The target is a baseplate protein from Alphaproteobacteria, or possibly one domain of it, and the binder is a nanobody.

Target sequence: MTGSRKFLGSGLAFPLRVTPRGGIETASEERLVQQSIWVILSTAKGEMQRNPRFGCGIHDLVFTNNIPANRAQIAHQVRAALLEWERRIDLVDVRVEQGEAPNQLLIGIDYRLRANHAYGNLVYPFHLFDQGGSSRAA

Starting nanobody: QVQLQESGGGLVQAGGSLRLSCAGSGRTISTYNMAWFRQAPGKEREFVSSITPGGDNTVYRDSVKGRFTIARDNAANAVYLQMNSLKPEDTAVYYCAALDPATGAIYWGQGTQVTVSS

Co-folded model of the target and the binder:
């Protein structure tokens, strides 16, 4: 049992798995990779002063409409950022699907660790600005 | 919760300049995506410009590119819109907007009137 996983709540996106005793380095590497993926996706380019090229271009897209072409552009930006900044994985798939809220997209990322060929998955919630104007917080 | 207050609107002749300010209060806006929108009478609200939390990436509506500049000052908890070479078609109420990327919450200011006389 790996109760030290970072994701909480009823909709866990990160699968729980039992790691072999001899695989503690693999479990630590996967944890570090998932943390890195999260940091890459959550960082706007220019936000990190020491490396302004670091991050993901999805933050430039928050004010676009929720249509298939823009979802494809979001997927493209995610792929580009991970290929550049997370070298410990082979990227298997990136999907962008409608979340529960109208302005929420769920970015699903399937990957394979290069070190041991183990498959993994991460779901990153990304919010668009709703240009319809009816969903504003006061 | 964050509150947004625009200022700097007014009456200006075509070709003139104005600088709009949007002050955040209640919470820092340094991690938010910030934008300006505008709404002319009888028209739908339209996107004008946006800026990412890091400040390096800006987006502009095509009709304002080269004339308007968005900037943020996180120390002052504020966002600005410098409007140069104003045209009568820029006449509108200008709104500051914020998106909290962590929660998806959206906040609007009350708006400031910009009137460009020909």
């Amino acid at each position: 049992m790996t109760g030290s996983r970072k994701f909480l709540g009823s909709g866990l996106a990160f699968p729980l798995r039992v790691t072999p005793r001899g695989g503690i380095e693999t479990a630590s590497e996967e944890r570090l990779v998932q943390q890195s993926i999260w940091v890459i996706l959550s960082t706007a380019k220019g936000e990190m002063q020491r490396n302004p090229r670091f991050g993901c271009g999805i933050h430039d897209l928050v004010f676009t409409n929720n249509i298939p072409a823009n979802r494809a552009q979001i997927a493209h930006q995610v792929r580009a950022a991970l290929l550049e900044w997370e070298r410990r994985i082979d990227l298997v798939d990136v999907r962008v699907e409608q979340g529960e809220a109208p302005n929420q997209l769920l970015i699903g990322i399937d990957y394979r660790l290069r070190a041991n060929h183990a498959y993994g998955n991460l779901v990153y919630p990304f919010h668009l600005f709703d240009q319809g104007g009816s969903s504003r917080a006061a | 919760q964050v509150q947004l207050q625009e200022s700097g609107g007014g009456l200006v002749q075509a070709g003139g300049s104005l600088r709009l300010s949007c002050a955040g209060s209640g919470r820092t806006i340094s991690t938010y995506n910030m934008a300006w929108f505008r709404q002319a009478p009888g028209k739908e609200r339209e996107f004008v410009s946006s800026i990412t939390p890091g400040g390096d990436n800006t987006v502009y509506r095509d009709s304002v590119k080269g004339r308007f500049t968005i900037a943020r000052d996180n120390a002052a908890n504020a966002v600005y819109l410098q409007m140069n070479s104003l045209k009568p078609e820029d006449t509108a109420v200008y709104y500051c907007a914020a998106l909290d990327p962590a929660t998806g919450a959206i906040y609007w200011g009350q708006g400031t009137q910009v009137t460009v006389s020909s």

The site on the target is mostly loops, including Ala44 to Glu47, Phe63, Asn103 and Leu128 to Gln131, with Asp60 and Val62 in helical structure and His127 on a strand. Both chains are numbered sequentially, without an antibody numbering scheme. Nothing here is measured: every structure and outcome is a computed prediction. Each mutant is made from the best design so far, the incumbent, and compared with it.

What happens if we change glycine 104 to threonine in the binder's CDR3? The mutation is predicted to destabilize the complex. Gly104 makes a backbone hydrogen bond to target Asn103, whereas the mutant cannot be placed reliably. A branched side chain may crowd this spot or disfavor a backbone shape that glycine allows.

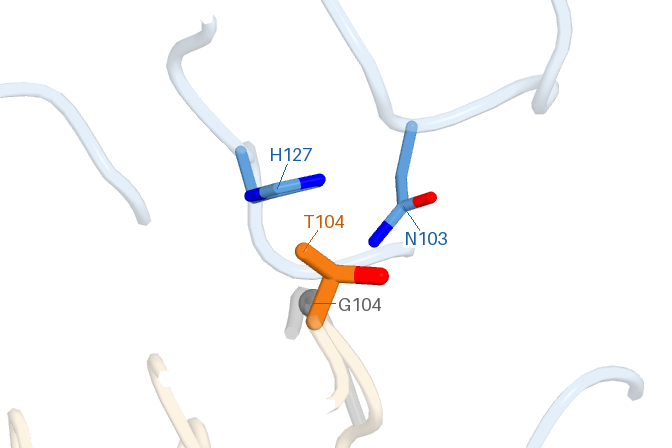
Glycine 104 to threonine is overlaid on the incumbent's pose, with the old residue gray, the new one orange, and target Asn103 and His127 blue. These views use one predicted model apiece and draw its polar contacts as dashes; the text follows the consensus of the predictions, so the two can differ.

What about alanine 35 to leucine in CDR1, with glycine 54 to tyrosine and aspartate 56 to isoleucine in CDR2? Together they are predicted to destabilize the complex. Ala35 rests against target Phe63, while the other two graze target Glu47 and Gly46. Added bulk may be the trouble, but the mutant's placement is uncertain and no mutation can be singled out.

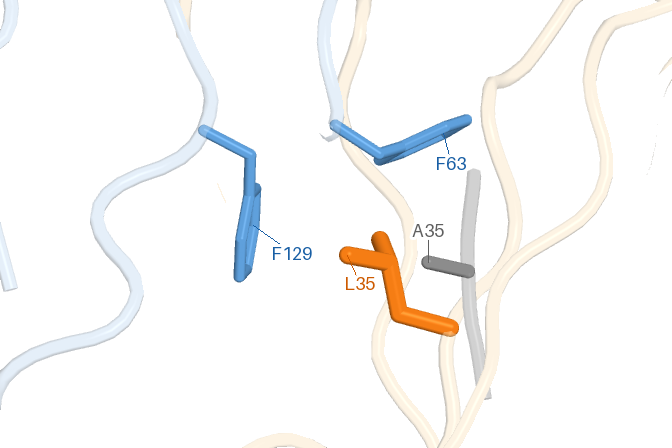
Alanine 35 to leucine is shown beside target Phe63 and Phe129.

How does the binder take proline 53 to tryptophan, asparagine 57 to valine and isoleucine 106 to glutamate? The prediction is a less stable complex, so the starting design stays. In CDR2, Pro53 brushes target Glu47 and Asn57 hydrogen-bonds to the backbone of target Lys45; in CDR3, Ile106 lies against target Phe129. Valine has no side-chain hydrogen bond to offer and glutamate puts charge at a hydrophobic contact, though without a dependable pose these are only possible causes.

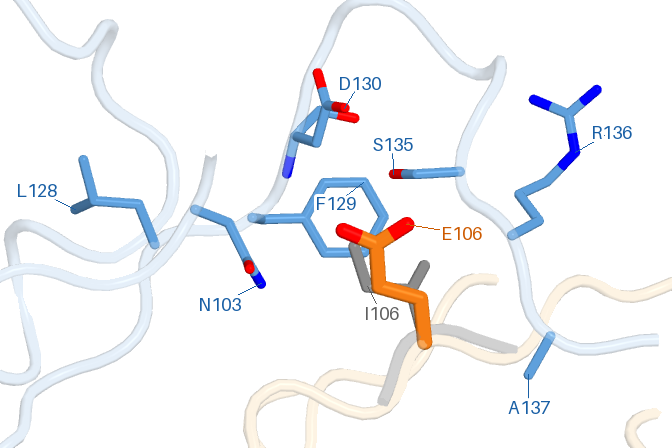
Isoleucine 106 to glutamate is overlaid on the incumbent's pose near target Asn103, Phe129 and Asp130.

And aspartate 56 to serine on its own? This is predicted to stabilize the complex, and the mutant becomes the incumbent. Where aspartate only skims target Gly46, serine hydrogen-bonds to the backbone of target Lys45. A small, neutral hydroxyl seems to fit more closely against this loop.

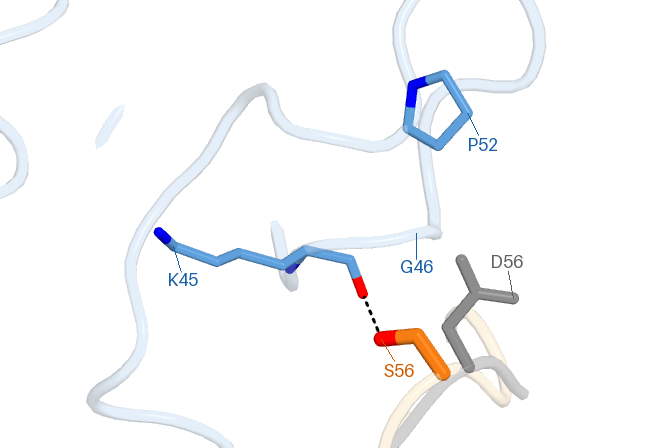
Aspartate 56 to serine appears with target Lys45, Gly46 and Pro52.

What follows from glycine 54 to alanine, alanine 102 to glycine and glycine 104 to alanine? The trio is predicted to destabilize the complex greatly. In the incumbent, Gly54 skirts the target's Ala44 to Glu47 loop, Ala102 grazes target His127, and Gly104 bonds to target Asn103. Each mutation adds or removes just a methyl group, yet no reliable pose emerges, perhaps because the binder's loops now prefer other shapes.

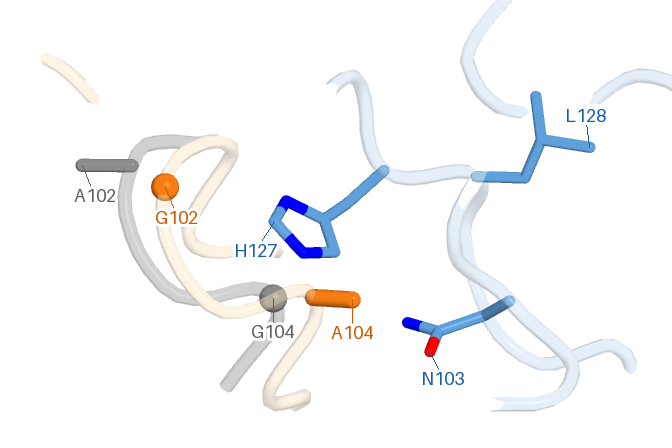
Glycine 104 to alanine and alanine 102 to glycine are overlaid on the incumbent's pose near target Asn103, His127 and Leu128.

What if asparagine 33 to leucine comes with glycine 54 to alanine and glycine 104 to arginine? Strong destabilization is predicted. Asn33, in CDR1, sits against target Val62 and Phe63, which might seem good company for leucine. But both glycines change too, and with the mutant's position unresolved, leucine's own effect stays hidden.

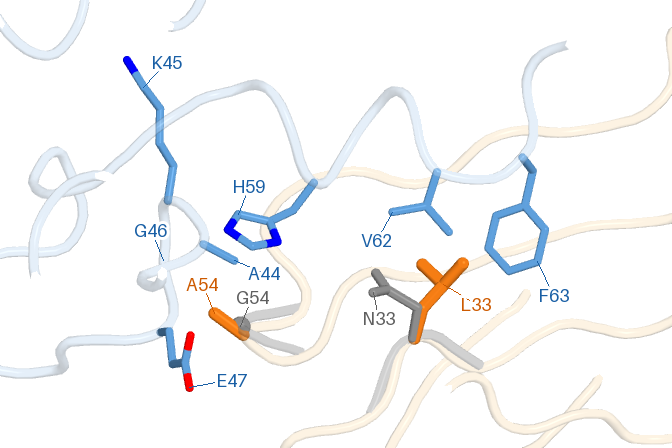
Asparagine 33 to leucine and glycine 54 to alanine are overlaid on the incumbent's pose near target Glu47, Val62 and Phe63.

How do methionine 34 to tyrosine, alanine 35 to leucine and serine 56 to glutamate fare? They are predicted to destabilize the complex severely. Met34 lightly touches target Phe63, Ala35 packs against it, and Ser56 bonds to the target's Lys45 backbone. The mutant has no convincing placement; crowding around the ring and loss of the serine hydroxyl are both plausible causes.

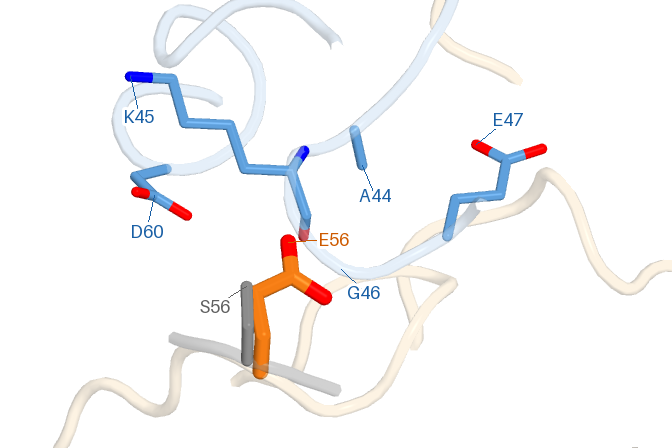
Serine 56 to glutamate is shown with target Ala44 to Glu47 and Asp60.

What do we get from arginine 27 to tryptophan, asparagine 57 to serine and alanine 102 to glutamate? This set is predicted to stabilize the complex, and all three mutations carry forward. Asn57 by now hydrogen-bonds to target Asp60, and serine keeps that bond with less packing. Binder position 27 makes no steady contact either way, and 102 still only grazes target His127. Elsewhere, binder Thr52 gains contact with target Ala44, and binder Val59 with target Asp60. The smaller serine may let CDR2 settle closer, but its contribution is not isolated.

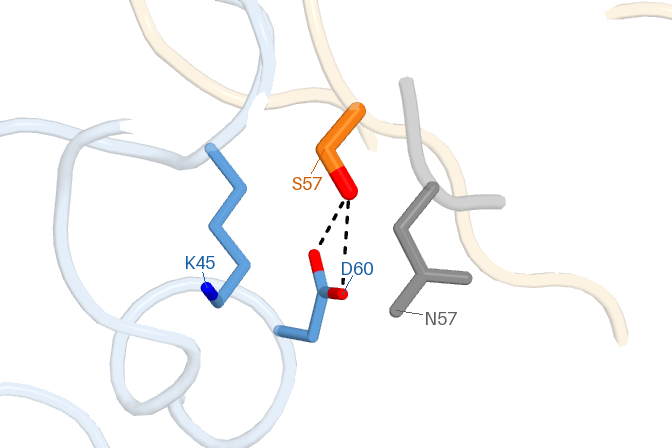
Asparagine 57 to serine appears beside target Lys45 and Asp60.

What happens when CDR3 takes leucine 99 to threonine, proline 101 to asparagine and glycine 104 to histidine? The complex is predicted to be far less stable. Leu99 nestles among target Val62, His127, Leu128 and Phe129, while the backbones of Pro101 and Gly104 bond to target His127 and Asn103. The mutant cannot be positioned with confidence, plausibly because hydrophobic packing and loop geometry are disturbed together.

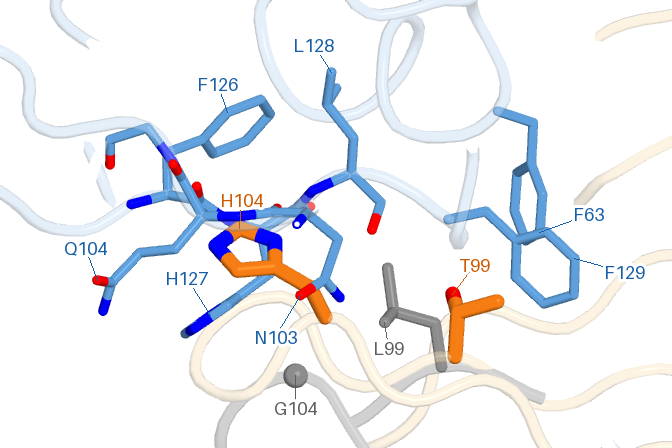
Leucine 99 to threonine and glycine 104 to histidine are overlaid on the incumbent's pose near target Asn103, His127 and Phe129.

And aspartate 100 to tyrosine, in the same loop? It is predicted to destabilize the complex. Aspartate just reaches target His127, tyrosine finds no lasting partner, and the binder shifts. Some contacts appear, such as binder Leu99 with target Phe63, but binder Val59 leaves target Asp60 and binder Ala97 leaves target Phe129. A residue at the margin can apparently influence how the whole interface sits.

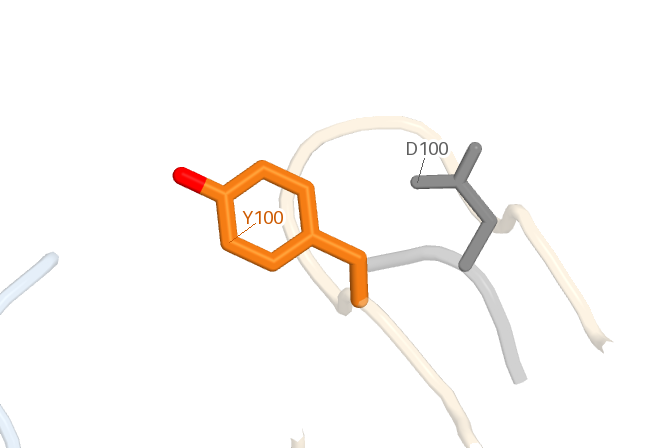
Aspartate 100 to tyrosine is shown with no target residue near enough to draw.

Where do asparagine 33 to valine, leucine 99 to tyrosine and glycine 104 to threonine lead? They lead to a large predicted destabilization. The original residues engage the target's Val62 and Phe63, its His127 to Phe129 stretch and its Asn103, and the mutant yields no trustworthy pose. Threonine 104 is already unfavorable alone in the starting design, and tyrosine may overfill leucine's space.

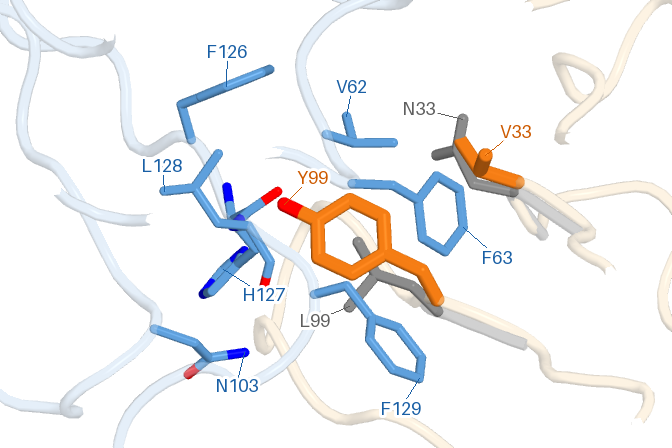
Leucine 99 to tyrosine and asparagine 33 to valine are overlaid on the incumbent's pose near target Val62, Phe63 and Phe129.

What does serine 56 to glutamine do? This single mutation is predicted to destabilize the complex greatly. In the incumbent, serine hydrogen-bonds to the backbones of target Lys45 and Glu47 and lies against Gly46 and Glu47. Glutamine keeps only the Gly46 contact. Both are polar, so the longer side chain probably carries its bonding group past the target backbone.

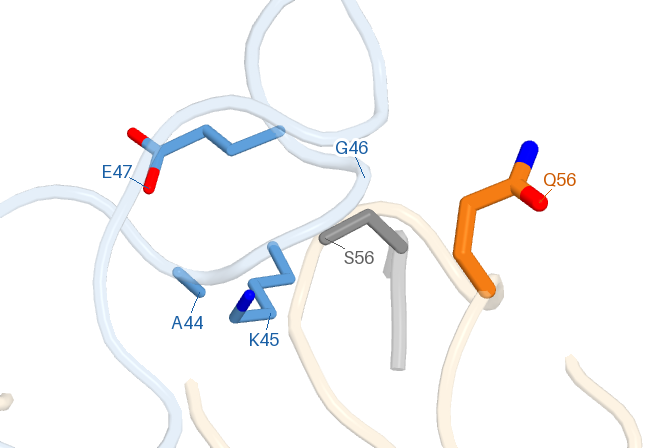
Serine 56 to glutamine appears beside target Ala44, Lys45, Gly46 and Glu47.

How about isoleucine 106 to arginine? It is predicted to stabilize the complex greatly, giving a new incumbent. Arginine keeps isoleucine's contact with target Phe129, adds one with Asn103, and hydrogen-bonds to the backbones of target Phe129 and Ser134. The binder's framework residues Phe37 and Arg45 also engage target Gln131, and its Leu99 reaches target Phe63. Arginine's hydrocarbon stem likely does isoleucine's job while its tip donates hydrogen bonds, which the glutamate tried earlier cannot do.

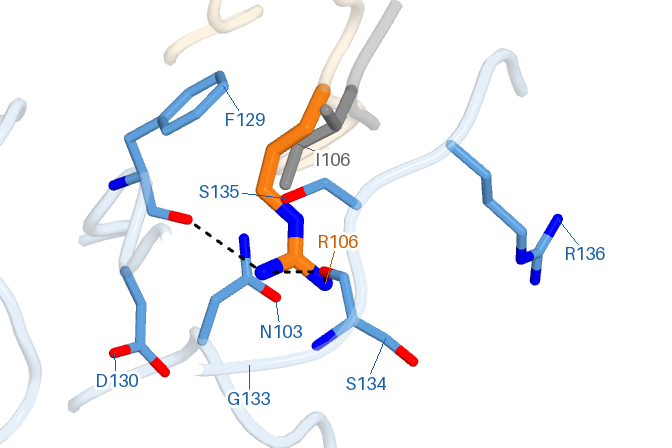
Isoleucine 106 to arginine is shown with target Asn103, Phe129, Asp130 and Ser134.

What comes of tryptophan 27 to arginine, asparagine 33 to aspartate and glycine 54 to serine? The combination is predicted to stabilize the complex and is kept. The restored Arg27 has no steady target contact, Asp33 rests on target Val62 and Phe63 just as asparagine does, and Ser54 gains a faint touch of target Glu47. Several contacts disappear, including the bond from binder Ser56 to the target's Glu47 backbone, so the contacts do not explain the gain.

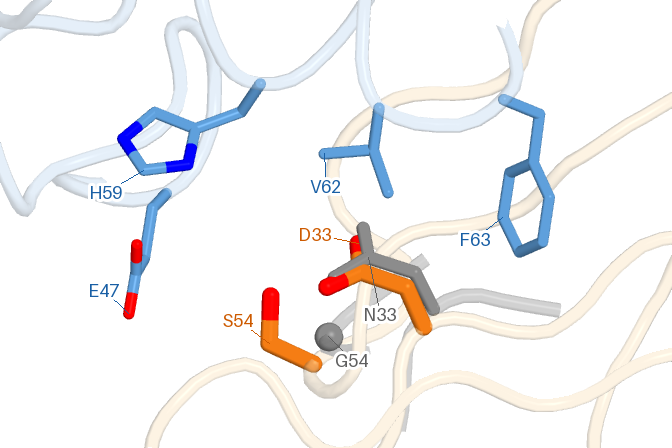
Asparagine 33 to aspartate and glycine 54 to serine appear with target Glu47, His59, Val62 and Phe63.

What is the effect of alanine 97 to phenylalanine in CDR3? It is predicted to destabilize the complex sharply. Alanine's methyl group sits against target Phe129, and the mutant finds no credible placement. Aromatic rings often pair well, but there is probably no room for another here.

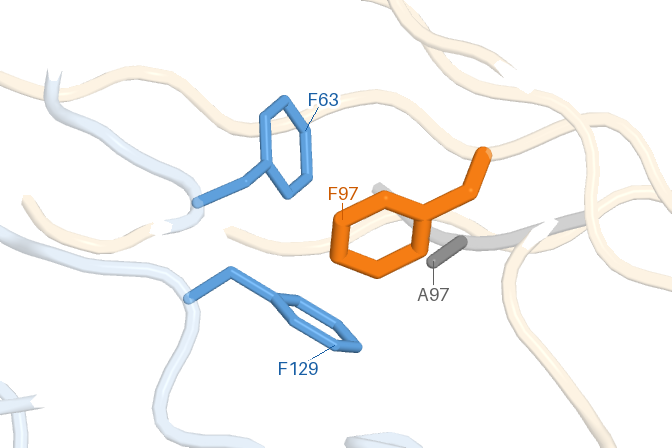
Alanine 97 to phenylalanine is shown beside target Phe63 and Phe129.

The best design is therefore the incumbent carrying Asp33, Ser54, Ser56, Ser57 and Arg106. It is predicted to form a far more stable complex than the starting nanobody, with a confidently modelled interface.

Final nanobody: QVQLQESGGGLVQAGGSLRLSCAGSGRTISTYDMAWFRQAPGKEREFVSSITPSGSSTVYRDSVKGRFTIARDNAANAVYLQMNSLKPEDTAVYYCAALDPETGARYWGQGTQVTVSS

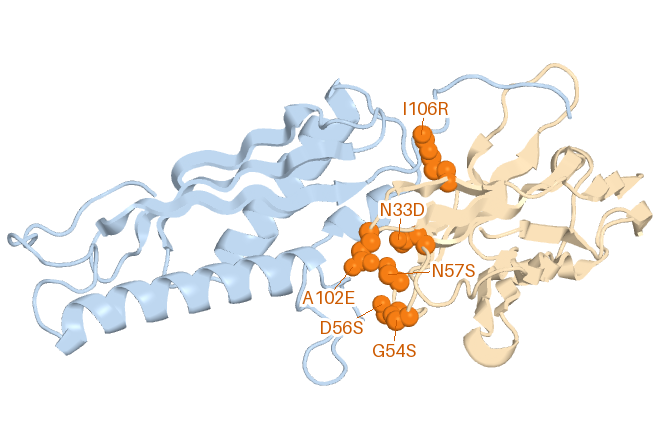
The whole final complex is shown with the target pale blue, the binder pale orange, and side chains that differ from the start as orange spheres.

So what does this target want? The predictions favor a binder that fits closely around two target rings. Phe63 is met by binder Asp33, Ala35, Phe37, Phe47 and Ser50, and Phe129 by binder Ala97, Leu99, Arg106 and Trp108. The clearest preferences, each supported by a single mutation, are arginine at binder position 106, combining packing with hydrogen bonds to the target backbone, a small alanine at 97, and a short, neutral serine at 56 against the target's Gly46 and Glu47. The favored design also bonds its Ser57 to target Asp60, and its Pro101 and Gly104 backbones to target His127 and Asn103.

On the binder, the predictions argue against aromatic bulk at 97 or 100, longer side chains at 56, and replacing Gly104, since every mutant that does so loses ground. Leucine at 35, hydrophobic residues at 33 and substitutes for Leu99 also deserve caution, although they appear only alongside other mutations.